The target is a bacterial PIN domain nuclease.

Target sequence: MEEIDAKVKKLFKGHQVVGLDTMPFIYSLEARKPYIPFLKSIFYYIEKGLAKGVTSVITLIEILVKPIKDQNLKAVRNYKFVLNNFPNLKMVNIDTNVAEKGAELRALYGIRTPDALQVASAIENQATIFLSNDYNLKKIKEIEIVLLKQMMDQFK

Starting minibinder sequence: MSEELKEELFESMDWVIEEYGEDGEKEESKAPFFIDPRVALSFYRRLIRDNGLEEEFEEYRRRR

Modelled complex:
């Protein structure tokens, strides 16, 4: 635990804004045990203000699918409330600037549109790292892509 | 804080307490999408305290 916290603090040191893909949120909801200690630490330090988190409305799409399918309206409202009110976490809209940056990323790297929009949202909102688990994003040069799985493997 | 935001806070906090207990340790698999129920309750309690809503929330809990 303390080594995980030190690693997360080191990751955030030198970065004031961290971009978040959908997987930190989805893995937390699925309680994926190998990732839980890191995800708890990541969200804890965002809450405490060590860094600001940025994600886009693409994350909202992904987290609402299951509760909507389950007709669990209280979960839908709760997930929206937490995402909109979590300290130091900003969920940004996809405007024309983000769309244009996303088009550039797609043209350069051939990545899928949802991925391009998530990364573009982070870039356009001053993020200097982007936390994901999608290896296909590592080819992107415009922002440092940090794979949570690789961070975890360093604790062997 | 607006009345609508206050109601959303109360409903959200109440739902987490019902699902995970007052201390958030009932079941880990049902945590709100990116935070531990204990962290979520800490966040909600801070909002309650910072807005002076402690008595209103207790009354909300009694009436439902």

Every structure and binding outcome here comes from a computer prediction, and none has been measured.

## Step 1: S29V/D36W

If the binder carries S29V/D36W, does its predicted binding get stronger? No, it stays about the same. Both replacements turn polar loop residues into hydrophobic ones, which can help when there is a nonpolar surface to cover. But the starting design has no reliable placement on the target, and neither does this variant. The starting design remains the baseline.

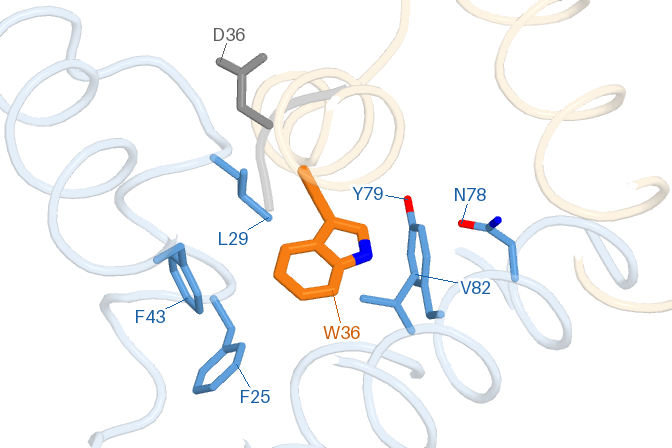
D36W near target Phe25, Leu29 and Tyr79, with the old binder laid onto the new pose, the old side chain gray, the new one orange and target residues blue. Each close-up shows one of several predicted models, with close polar atoms joined by dashes; a bond that most other predictions lack is treated as absent in the text.

## Step 2: F34M

Which way does predicted binding move if the baseline acquires F34M? Probably nowhere. A flexible hydrophobic chain takes the place of an aromatic ring in the binder's loop, but how the proteins meet is still uncertain. Phe34 stays.

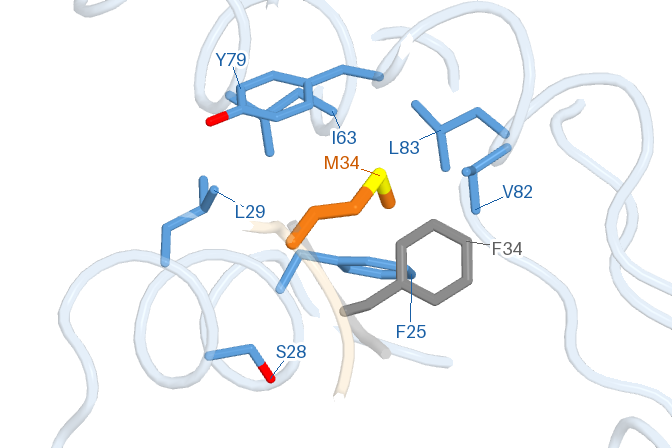
F34M beside target Phe25, Leu29, Ile63 and Tyr79.

## Step 3: V16R

How does V16R affect computed affinity? It decreases. A small hydrophobic residue in the binder's first helix becomes long and positively charged. Neither version docks convincingly, so contacts cannot explain the drop. Val16 is kept.

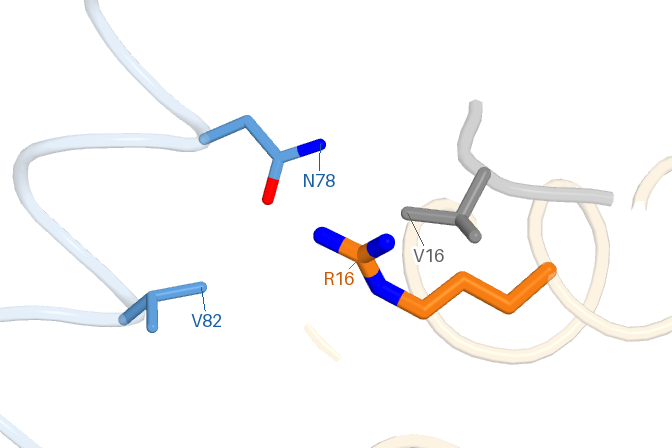
V16R with target Asn78 and Val82.

## Step 4: L9F

Would I regret ordering L9F, going by predicted binding? Not really, as it is about unchanged. Phenylalanine offers a larger, flatter hydrophobic surface on the first helix, yet the binder still finds no settled position. The baseline keeps Leu9.

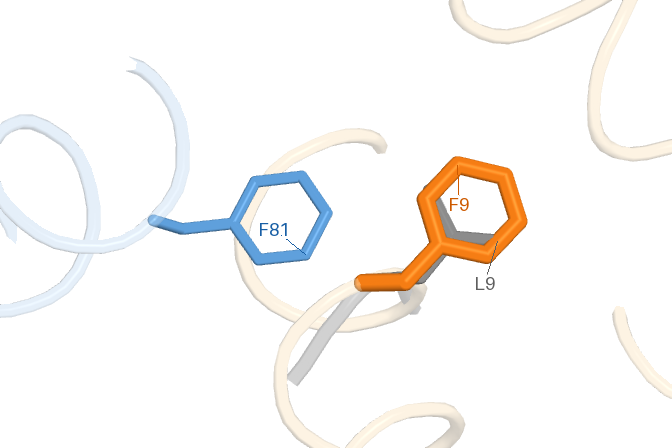
L9F next to target Phe81.

## Step 5: W15F/Y44M

What happens to predicted affinity when W15F/Y44M is introduced? It rises, and the binder now takes up a well-defined position. Phe15, on its first helix, rests against target Lys74, Ala75 and Asn78. Met44, on its second, meets target Phe81.

Each replacement trims a bulky aromatic side chain and removes a polar group, which may let the helices sit more snugly on the target. Because they arrive together, neither can take the credit alone. Both enter the baseline.

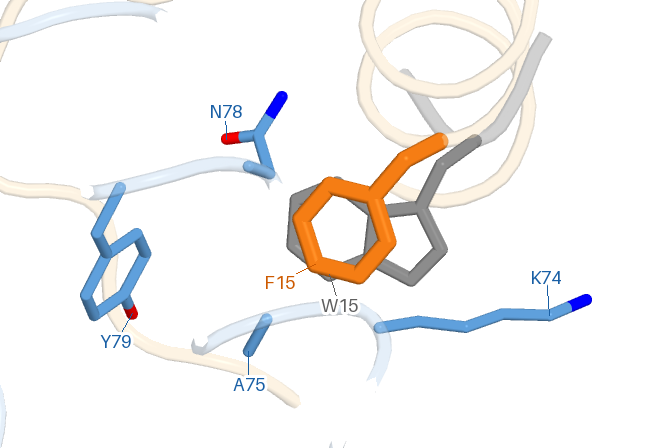
W15F among target Lys74, Ala75, Asn78 and Tyr79.

## Step 6: F34P

What does F34P do to modelled binding? It enhances it. In the baseline, binder Phe34 spreads across target Phe25, Leu29, Ile63, Tyr79, Val82 and Leu83, and its backbone hydrogen-bonds to Ser28. Proline keeps only Leu29, Ile63 and Tyr79, but neighboring binder Ile35 now reaches Phe25 and Val82.

Elsewhere, binder Arg38 gains contact with target Lys40, while a few contacts go, including the backbone hydrogen bond from binder Ser12 to target Asn78. Proline may stiffen the loop in a shape that lets it share the hydrophobic patch with Ile35. F34P is carried forward.

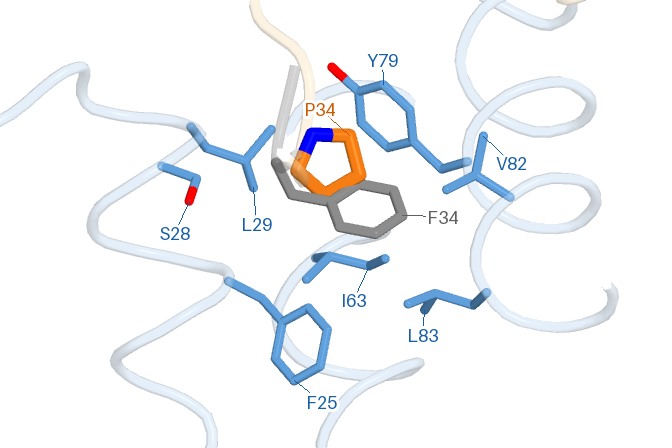
F34P with target Phe25, Leu29, Ile63, Tyr79 and Val82.

## Step 7: V39L

If the binder carries V39L, is it predicted to bind more strongly? No, it weakens instead. Val39, in the binder's second helix, nestles against target Lys40, Phe43, Tyr44 and Phe86. Leucine keeps the aromatic partners but loses Lys40. Binder Arg38 also lets go of Lys40, and binder Phe43 of target Glu47. The longer side chain seems to disturb its neighbors in this setting, so Val39 stays.

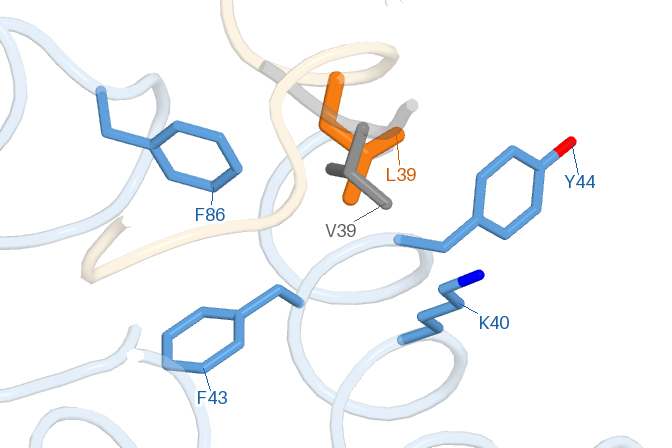
V39L against target Lys40, Phe43, Tyr44 and Phe86.

## Step 8: P32G

Where does predicted binding go if the baseline acquires P32G? Upward, most likely. Binder Pro32 touches target Leu29 and makes a backbone hydrogen bond to Tyr79. Glycine gives up the Leu29 contact and keeps the bond, while binder Ala31 adds a backbone bond of its own to Tyr79.

Binder Phe15 also gains target Ala75 and Tyr79, although binder Pro34 leaves target Leu29 and binder Phe43 leaves target Phe81. Glycine's flexibility plausibly lets the loop turn its backbone toward Tyr79. Gly32 joins the baseline.

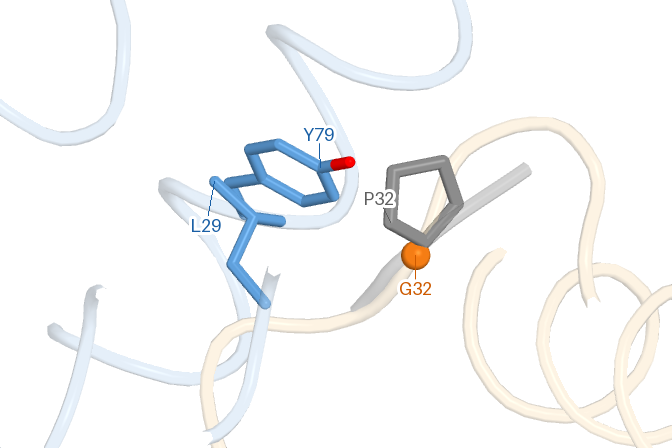
P32G beside target Leu29 and Tyr79.

## Step 9: P34D/F43H

What is the effect of P34D/F43H on computed affinity? It decreases sharply, and the binder no longer has a dependable position. In the baseline, Pro34 sits against target Ile63 and Tyr79, while binder Phe43 lies along target Glu47, Asn85, Phe86 and Pro87.

Aspartate brings a charge to a hydrophobic patch, where shedding water is costly, and histidine is smaller and more polar than phenylalanine. Either could be responsible, or both. The pair is discarded.

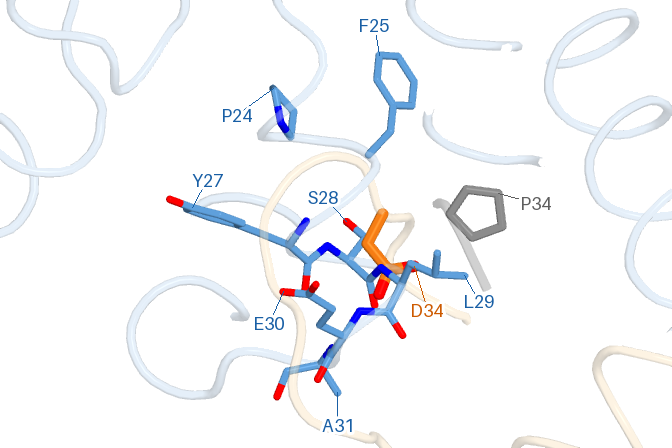
P34D near target Phe25, Ser28 and Leu29, with the variant laid onto the earlier design's pose.

## Step 10: E11H/S12I

Is E11H/S12I an order I'd regret? Probably, since predicted binding gets much worse. Glu11, on the binder's first helix, forms a salt bridge with target Arg77. Histidine trades this for a hydrogen bond and contact with Lys74 and Arg77, and binder Glu8 takes up a salt bridge to Arg77. Ile12 touches target Asn78 and Phe81, just as serine does.

Meanwhile, binder Leu9 loses target Phe81, and binder Phe43 loses target Asn85 and Phe86. The altered charge or added bulk may shift how the helices sit, but the two effects cannot be separated. Neither replacement is kept.

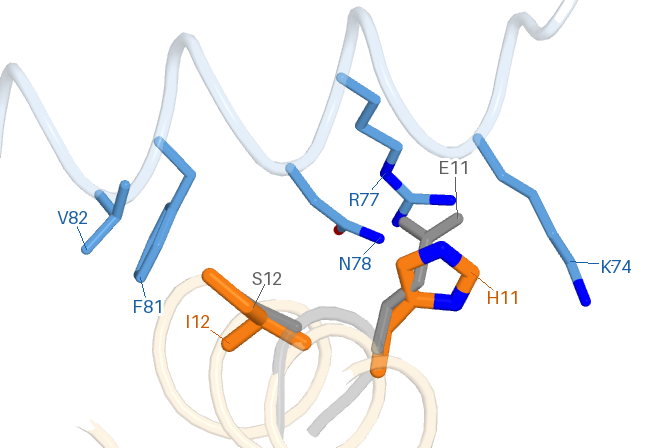
E11H/S12I facing target Lys74, Arg77, Asn78 and Phe81.

## Step 11: R38K

What happens to predicted affinity with R38K? It falls. Arg38, in the binder's second helix, lies against target Lys40 despite their shared positive charge. Lysine does the same, and binder Phe33 even gains contact with target Asn78, so the contacts do not explain the loss. Arginine's more spread-out charge may be easier to tolerate here. The baseline keeps it.

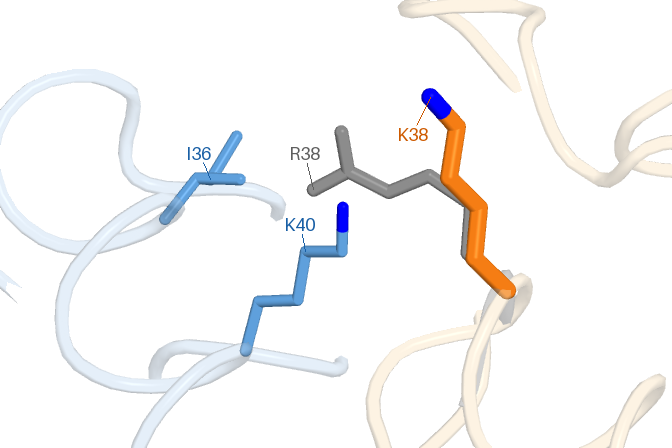
R38K near target Ile36 and Lys40.

## Step 12: F33M

What does F33M do to the modelled binding? It enhances it. Phe33, in the binder's loop, leans on target Tyr79 and Val82 and forms a backbone-to-backbone hydrogen bond with Leu29. Methionine keeps only that bond.

The gains appear elsewhere. Binder Glu11 settles against target Arg77, and both Ser42 and the backbone of binder Phe43 hydrogen-bond to target Glu47. Binder Phe15 does lose target Tyr79, and Val39 loses target Glu47. Removing the rigid ring may let the whole binder seat itself better. Met33 becomes part of the baseline.

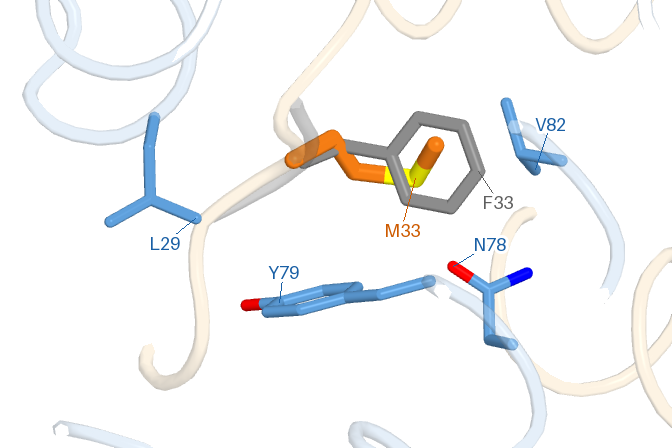
F33M with target Leu29, Asn78, Tyr79 and Val82.

## Step 13: F43N

If the binder carries F43N, does predicted binding strengthen? No, it weakens. From the second helix, binder Phe43 spans target Glu47, Phe81, Val82, Asn85, Phe86 and Pro87. Small, polar asparagine reaches only Pro87, and the hydrogen bonds from binder positions 42 and 43 to Glu47 disappear. This largely nonpolar site appears to need a broad hydrophobic side chain, which would also fit the result with histidine in step 9. The phenylalanine stays.

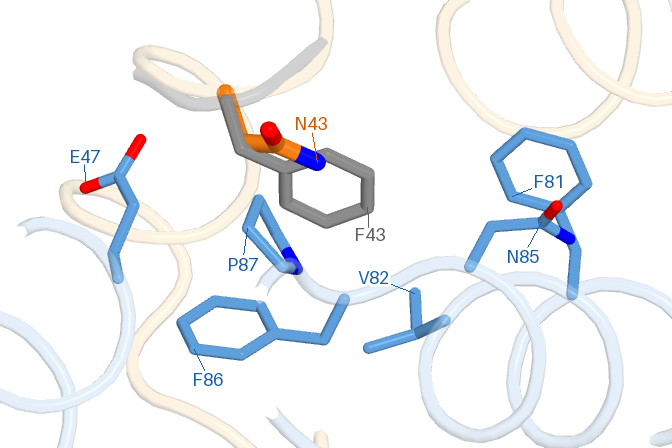
F43N among target Glu47, Phe81, Val82, Asn85, Phe86 and Pro87.

## Step 14: V39L

Which way does predicted binding move if the current baseline acquires V39L? Probably nowhere. This time leucine holds target Lys40, Phe43 and Tyr44 but loses Phe86. Binder Pro34 gains target Leu83, while binder Arg38 slips off Lys40 and the hydrogen bonds to target Glu47 go.

The same replacement lowers predicted binding in step 7, so its cost seems to depend on the surrounding design. In neither setting does the extra length help, and Val39 remains.

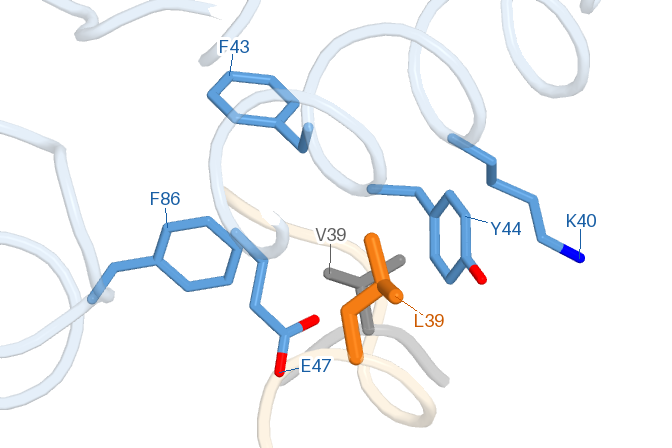
V39L with target Lys40, Phe43, Tyr44, Glu47 and Phe86.

## Step 15: Y60F

How does Y60F affect computed affinity? It has no discernible effect. The replacement removes a hydroxyl from the binder's third helix, where neither residue makes lasting contact with the target. The baseline is unchanged.

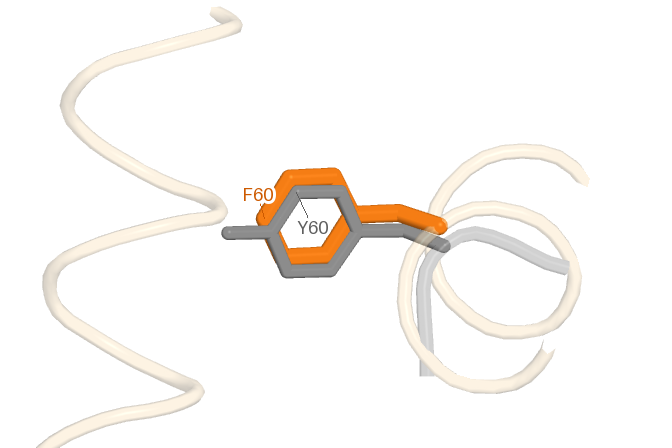
Y60F, with no target residue close enough to be drawn.

## Step 16: G32Y

Would I regret ordering G32Y? Probably, because predicted binding gets worse. Tyrosine keeps glycine's backbone hydrogen bond to target Tyr79 and adds contact with target Leu29 and Ala31. However, the binder's own Ala31 loses its bond to Tyr79.

Proline and tyrosine at this position both touch Leu29, both lack that neighboring bond, and both fare worse than glycine. Backbone freedom therefore seems to matter more here than side-chain contact. Gly32 is retained.

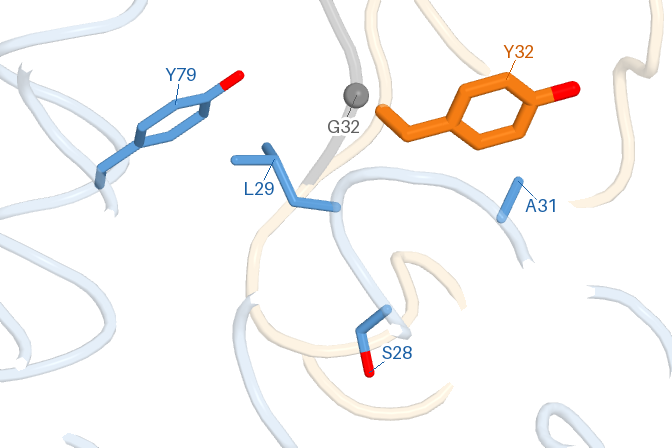
G32Y beside target Ser28, Leu29, Ala31 and Tyr79.

## Step 17: L5H

What happens to predicted affinity when L5H is introduced? It holds steady. Leu5, early in the binder's first helix, touches target Phe81. Histidine preserves that contact and adds a hydrogen bond to target Asn85, but binder Ser42 loses its bond to target Glu47. The gain and loss may roughly cancel, and Leu5 stays.

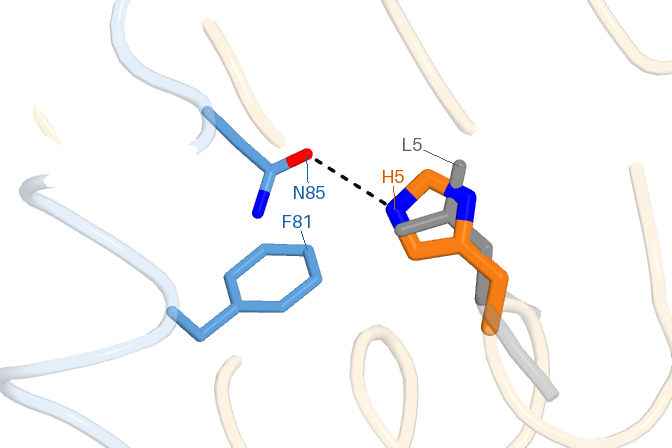
L5H next to target Phe81 and Asn85.

## The final design

The best design is the baseline reached in step 12, carrying W15F/P32G/F33M/F34P/Y44M. It is predicted to bind far better than the starting design, with a confidently modelled interface.

Final sequence: MSEELKEELFESMDFVIEEYGEDGEKEESKAGMPIDPRVALSFMRRLIRDNGLEEEFEEYRRRR

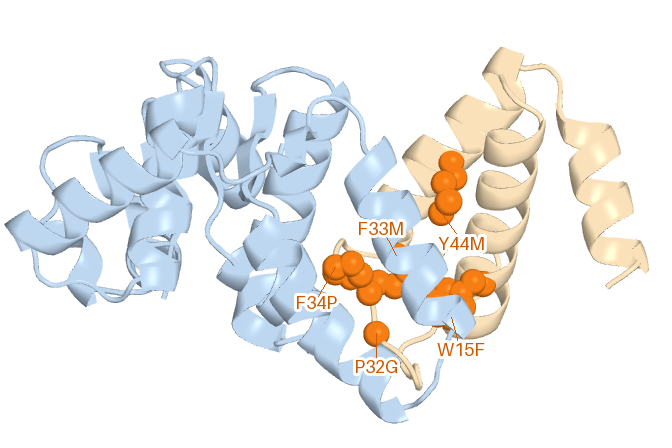
The final complex, with the target pale blue, the binder pale orange and the side chains that differ from the start as orange spheres.

## What this target wants

The predictions favor hydrophobic coverage of the target's aromatic surface. Binder Leu5, Leu9 and Met44 gather around target Phe81, and Phe15 lies against target Lys74, Ala75 and Asn78, though Phe15 and Met44 are only tested together. Binder Ile35 and a compact Val39 cover the patch around target Phe43 and Phe86. Binder position 43 favors a broad nonpolar ring, reaching from target Phe81 to Pro87.

In the binder's loop, shape seems to count for more than bulk. The favored arrangement is flexible Gly32, methionine in place of a ring at 33, and Pro34 against target Phe25, Ile63 and Tyr79. This goes with backbone hydrogen bonds to target Tyr79 and Leu29. Polar contacts complete the modelled interface: binder Glu11 pairs with target Arg77, Ser12 with target Asn78, and Ser42 and Arg46 with target Glu47.

The predictions argue against tyrosine at binder position 32, lysine at 38, asparagine at 43 and, for reasons the contacts leave open, arginine at 16. Leucine at 39 brings no benefit. The steepest predicted losses come from P34D/F43H, which makes hydrophobic contact points polar, and E11H/S12I, which alters the charge and bulk facing target Arg77 and Asn78.